# Minibinder design against a DUF4442 domain protein

The target is a DUF4442 domain-containing protein from an Acidobacteriota bacterium.

Target sequence: MSWKDTLTVRTWALRNVFLLRFIKPRVSEVSDERCEIIIPLNWRTRRRDIHAMYLGAMCMGADVAGGLIAFRLVTAKKVPVSFVFKDIRGEFFKRAEDDVHFICEDGVRIQALLRRTLESGERQEETVNVIATVPSRLGAEPVARFELTLSVKKK

Starting minibinder, 69 residues: SEKIGSITLRLPEDVDIIMERAEKEGKSAEEVIEELAEEGEIKLNFTEDKEAALAAMAEMVEAYVAANS

This is the structural model for those sequences.
Amino acid sequence: MSWKDTLTVRTWALRNVFLLRFIKPRVSEVSDERCEIIIPLNWRTRRRDIHAMYLGAMCMGADVAGGLIAFRLVTAKKVPVSFVFKDIRGEFFKRAEDDVHFICEDGVRIQALLRRTLESGERQEETVNVIATVPSRLGAEPVARFELTLSVKKK
Amino acid sequence: SEKIGSITLRLPEDVDIIMERAEKEGKSAEEVIEELAEEGEIKLNFTEDKEAALAAMAEMVEAYVAANS
């Protein structure tokens, strides 16, 4: 559990995306290679009618997990780029009936994206993959998969 | 695995379309999202819990607007 990274995400969310702050994301791990975000299942994130996570909360978890590696690299190393997600695509397989872990392992691809953006001077894009699991119920079995298009340009 | 649903949201294009129509027609984002999905303008495909999926998509749109306003 990374308390500093959790506070960073929650503080940023409070200033910029209140709904993301409201669902109280936790950063389990973030490095140059991997990110794991936990969105707890509770009254903030559950569906009204059943004990399962709301799809919007799942998409927000995927957005954080997919973006935090790039955010960390850019801010820590003062890389002169800006980035956005140009789309998010989600496929859902099972209801998320407990806390959901969102995992992105595309850090090497993201680093390569940043490098080629700086080298080319042109806007570059890459697909970032995130899986969602419910370890307490389903172990490593994905309940959802997400693809996000990360678009980066030089400042 | 067999899918129970899928969502695709293009940014900012889909958000702009949803918000513009909602304001112009005095409709909720949920109503507009449902209409656009039926028209094929956005992709939202669920075999169950369609109302929950619409609400979730509407919340995603609102979050994106807040983050980018």

The site includes a target strand running from F85 to F92, the loop after it through R95, and a neighboring patch around R47, Y54, L55 and C59. The binder's first strand pairs with the target strand through backbone hydrogen bonds, while its second strand and third helix meet the patch.

All structures and binding effects described here are inferred by computation, and none has been observed experimentally. Each variant carries one binder mutation and is compared with the reference, the best design up to that point.

## 1. L54I

The L54I variant ranks far better than the starting design and becomes the reference. Binder position 54, in the third helix, has no steady target contact as either leucine or isoleucine, although binder E59 now rests against target L19. The contacts do little to explain so large a gain, which may come from altered packing within the binder.

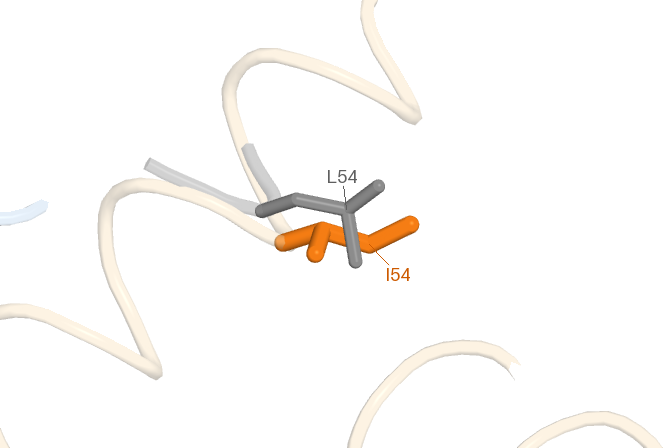
L54I, with the old side chain in gray and the new in orange; target residues, blue in these close-ups, are too distant to appear here. Each close-up shows one of several predicted models, with close polar atoms joined by dashes; the text follows the consensus of the predictions, so the two can differ.

## 2. A56V

A56V is computed to be unfavorable and is dropped. Alanine, in the third helix, lies against target L55, whereas valine meets target G56 and C59. The pose shifts, and binder F46 also leaves L55. Despite new contacts along the first strand, the helix seems to lack room for a larger side chain here.

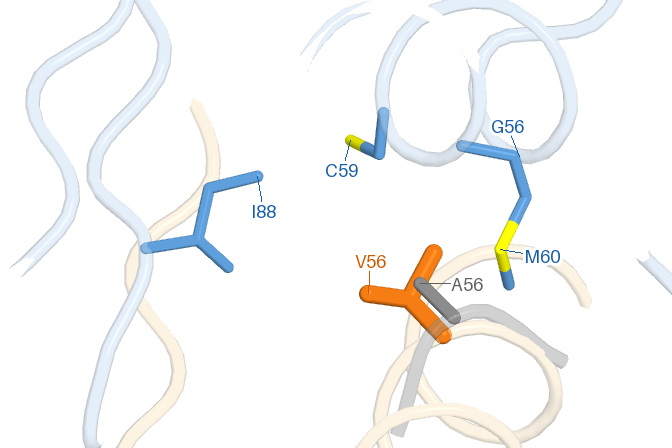
A56V near target G56, C59, M60 and I88, with the old binder overlaid on the new pose.

## 3. F46H

With F46H, the design is expected to be a much weaker binder, so phenylalanine stays. From the second strand, F46 packs against target L55 and F92. The histidine variant cannot be placed reliably on the target, plausibly because a smaller, polar ring is a poor partner for these hydrophobic residues.

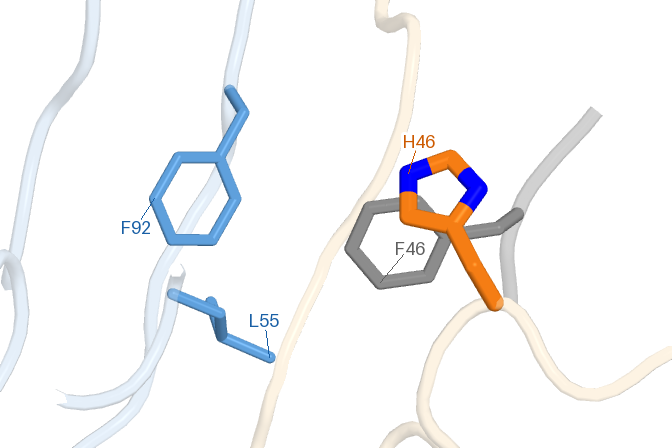
F46H beside target L55 and F92.

## 4. L9V

L9V ranks far worse and is set aside. Valine keeps this first-strand position's backbone hydrogen bond to target I88 and even adds packing against it. However, the pose moves, and binder F46 loses target L55 and F92. Leucine's shape may be needed to seat the strand and the rest of the binder together.

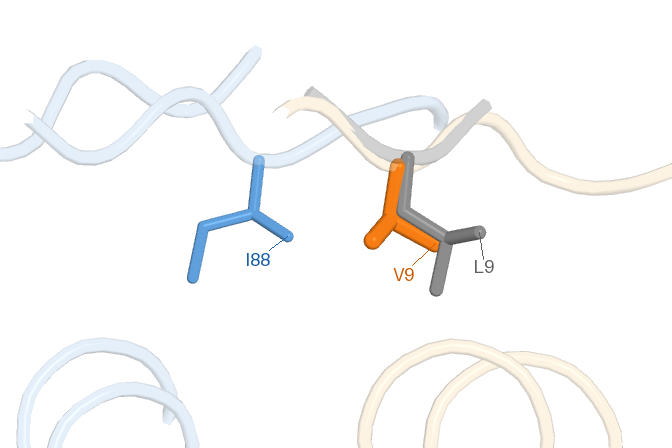
L9V next to target I88.

## 5. T8D

Mutation T8D is computed to be strongly unfavorable, and the reference stands. Threonine and aspartate both lie against target R89, but the new negative charge forms no salt bridge with it. The binder shifts, again taking its F46 off target L55 and F92. Aspartate suits a strand less well than threonine, which may disturb the pairing.

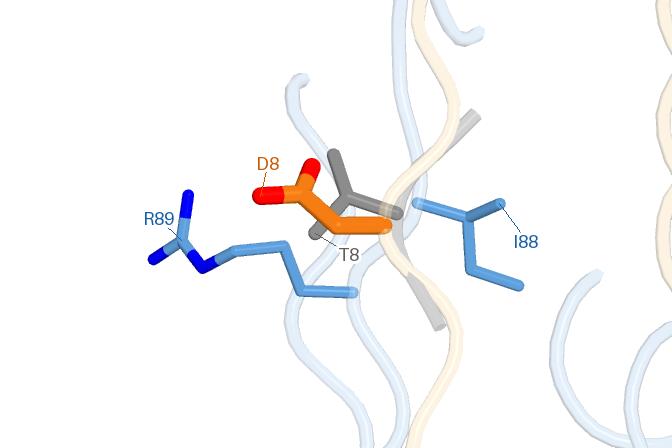
T8D with target I88 and R89.

## 6. R10Y

The R10Y variant is expected to be a far weaker binder and is not kept. Arginine, in the first strand, only grazes target K86 and D87, yet tyrosine leaves the complex without a dependable pose. Such faint contacts do not account for the loss, though arginine's charge or flexibility may matter.

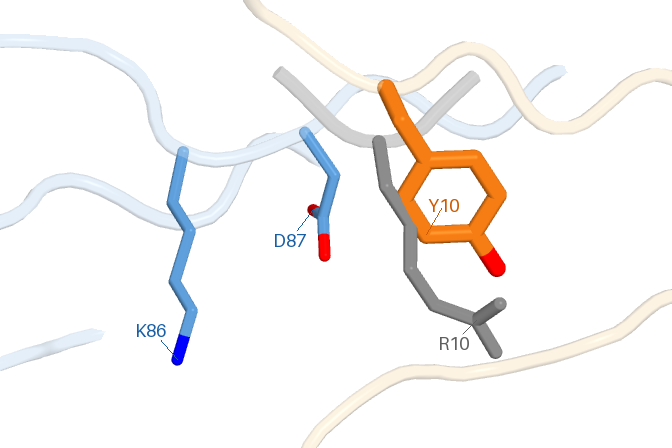
R10Y near target K86 and D87.

## 7. I7L

I7L ranks better and joins L54I in the reference. Both side chains pack against target F92, and the first strand's backbone hydrogen bond to target G90 persists. Since the partners are unchanged, the gain may reflect a subtly better fit of leucine against the aromatic ring.

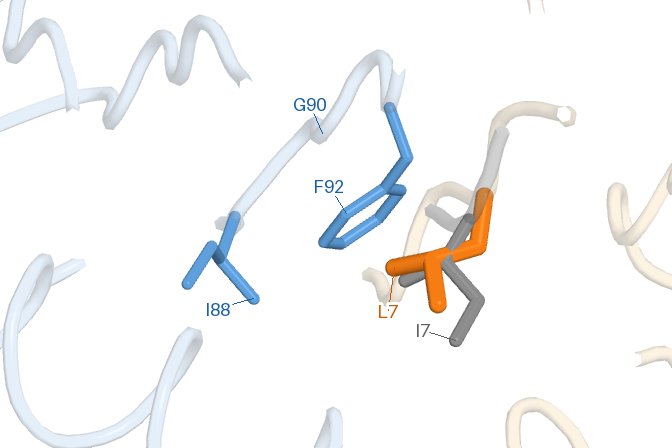
I7L alongside target I88, G90 and F92.

## 8. A56L

A56L is computed to be highly unfavorable, so alanine remains. Where alanine sits against target L55, leucine yields no convincing complex. Together with the valine result, this suggests a tight space where the binder's helix needs a small residue.

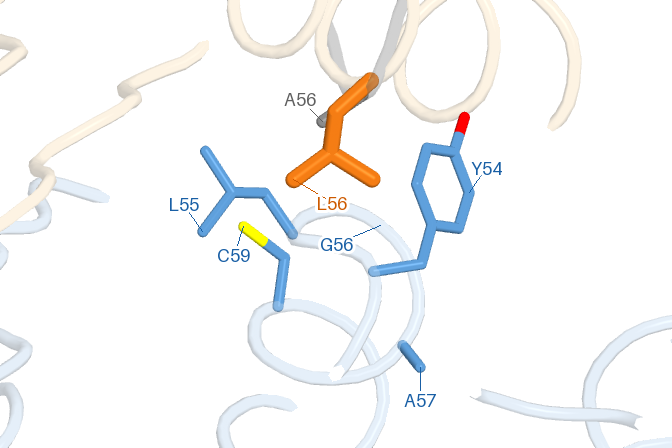
A56L overlaid on the earlier pose, near target Y54, L55, G56, A57 and C59.

## 9. A52D

With A52D, the design is expected to be a stronger binder, and this variant becomes the reference. Alanine, in the third helix, hardly reaches target R47, Y54 and L55. Aspartate packs against them all, forms a salt bridge with R47 and hydrogen-bonds to the L55 backbone. These gains appear to outweigh binder E59's loss of its hydrogen bond and packing with target Y54.

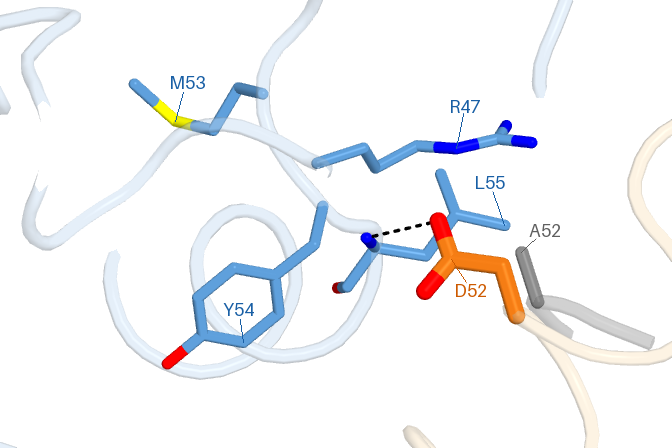
A52D among target R47, M53, Y54 and L55.

## 10. D49N

D49N ranks worse and is not carried forward. Binder D49, in a loop, forms salt bridges with target R47 and R95, while asparagine retains only packing against R47. The two side chains are similar in size, so the missing negative charge is the likely cause.

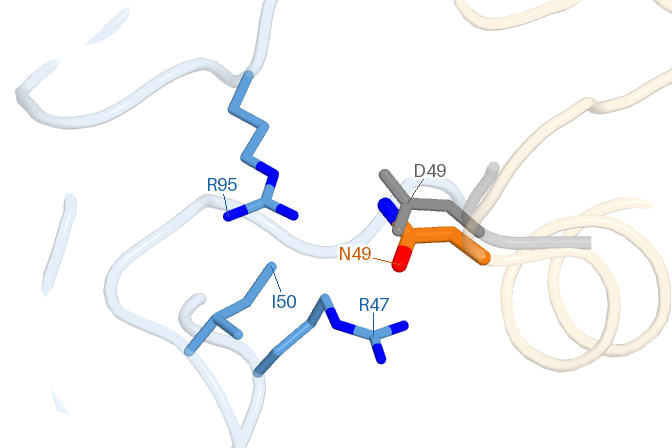
D49N with target R47, I50 and R95.

## 11. I4L

I4L ranks about level with the reference, which keeps its isoleucine. Either residue, early in the first strand, makes a backbone hydrogen bond to target F92 and packs along F92, F93, K94 and R95. This position apparently accepts either branching pattern.

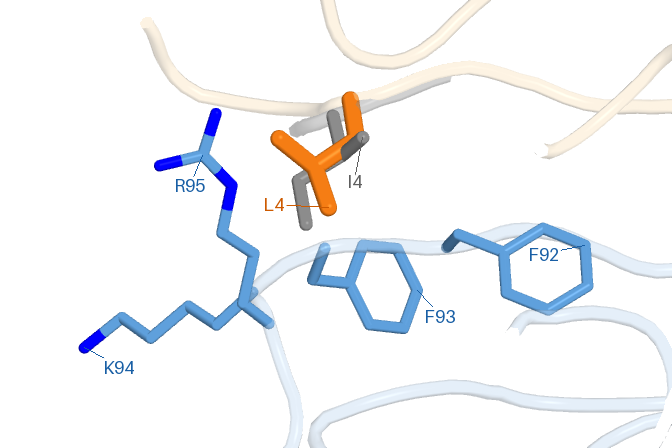
I4L against target F92, F93, K94 and R95.

## 12. L9W

The L9W mutation is computed to be very unfavorable and is discarded. Leucine's backbone pairs with target I88, but with tryptophan no trustworthy pose emerges. Smaller valine and bulkier tryptophan both fare badly, suggesting that this position needs something close to leucine in size and shape.

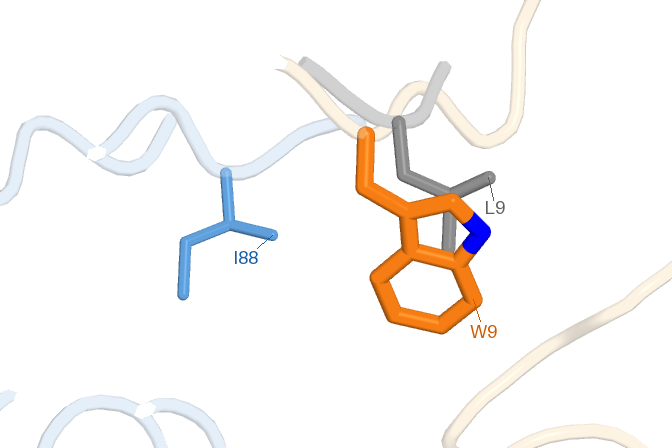
L9W beside target I88.

## 13. E59K

E59K is computed to be essentially neutral, and the reference is unchanged. In the third helix, glutamate and lysine both rest on target L19. That contact probably uses the nonpolar stem the two side chains share, leaving the terminal charge with little influence.

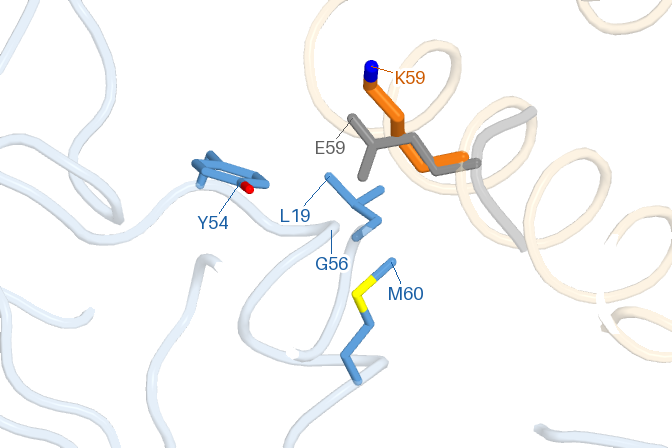
E59K near target L19, Y54, G56 and M60.

## 14. D52T

D52T ranks far worse, so aspartate is retained. The variant has no reliable pose, and threonine cannot supply aspartate's salt bridge to target R47 and may miss its hydrogen bond to the L55 backbone. Lost charge is unlikely to be the whole explanation, because alanine supported a complex here. Threonine's branching close to the backbone may also crowd the site or strain the helix.

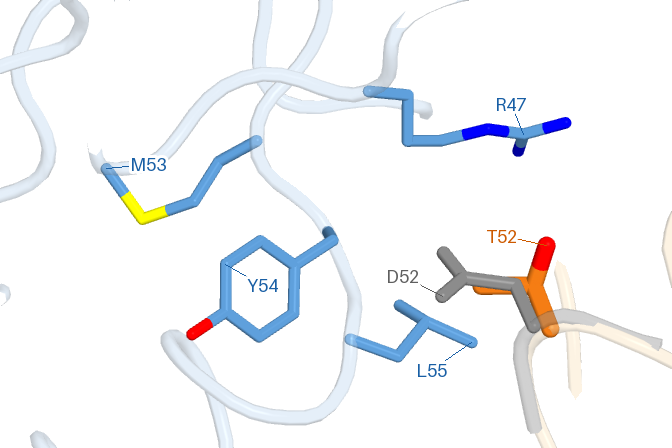
D52T overlaid on the earlier pose, with target R47, M53, Y54 and L55.

## 15. I4P

The I4P variant is expected to be a weaker binder and is left behind. Isoleucine's backbone hydrogen bond to target F92 and its packing through R95 give way to a light touch on F92 and F93. Binder K3 also loses its salt bridge to target E91. Unlike isoleucine and leucine, proline has no backbone NH and fits strands poorly, which probably loosens this end of the pairing.

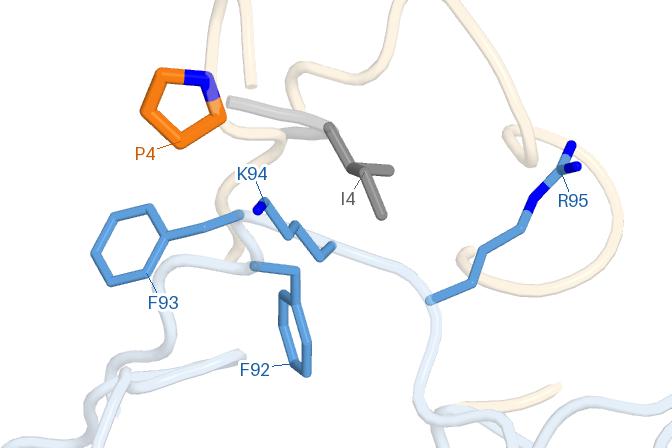
I4P by target F92, F93, K94 and R95.

## 16. R10F

R10F ranks far worse, leaving the reference as it is. Like tyrosine, phenylalanine gives no credible pose in place of an arginine that merely brushes target K86 and D87. The tyrosine hydroxyl is therefore unlikely to be the problem. An aromatic ring or the loss of positive charge could be responsible, but the contacts do not settle which.

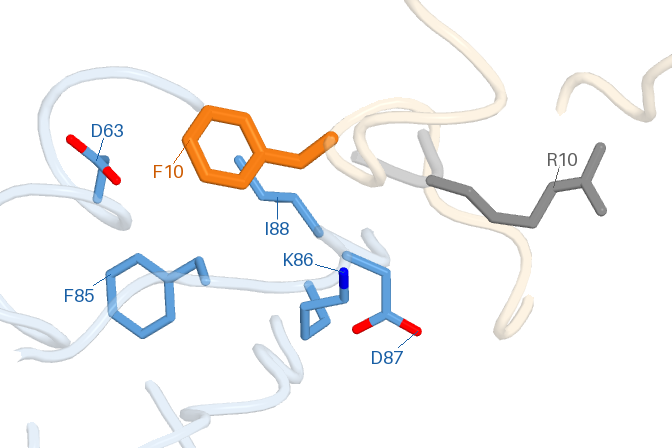
R10F overlaid on the earlier pose, near target D63, F85, K86, D87 and I88.

## The resulting design

The best design combines L54I, I7L and A52D. It ranks far better than the start, and its interface is predicted with confidence.

Final sequence: SEKIGSLTLRLPEDVDIIMERAEKEGKSAEEVIEELAEEGEIKLNFTEDKEDAIAAMAEMVEAYVAANS

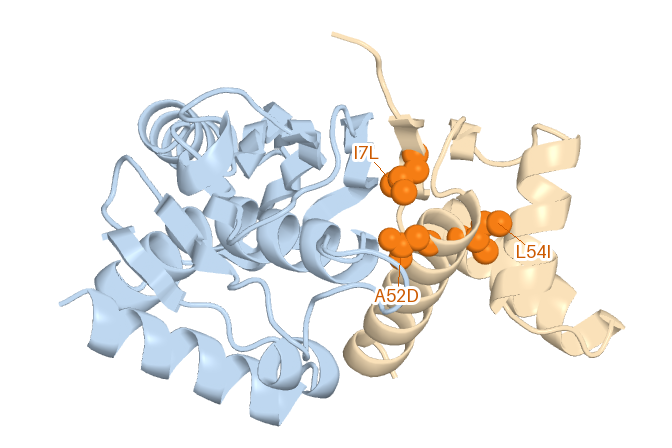
The whole final complex, with the target in pale blue, the binder in pale orange and side chains that differ from the start as orange spheres.

## What this target wants

The predictions favor a well-formed binder strand, with positions 4, 5, 7, 9 and 11 hydrogen-bonded to the backbone of target F92, G90, I88 and K86. Isoleucine or leucine suits position 4, leucine suits 7 and 9, and threonine and arginine are worth keeping at 8 and 10. They disfavor proline at 4, aspartate at 8, valine or tryptophan at 9, and tyrosine or phenylalanine at 10.

Beside the strand, they favor hydrophobic binder F46 over histidine against target L55 and F92, and a small alanine at binder 56, where valine and leucine seem too bulky. Isoleucine is preferred to leucine at binder 54 despite making no steady contact, while binder 59 accepts glutamate or lysine.

Finally, target R47 and R95 are predicted to reward well-placed negative charge. Binder D52 pairs with R47 and the L55 backbone, and binder D49 bridges the arginines. The predictions favor keeping both aspartates and avoiding neutral substitutes such as asparagine at 49 or threonine at 52.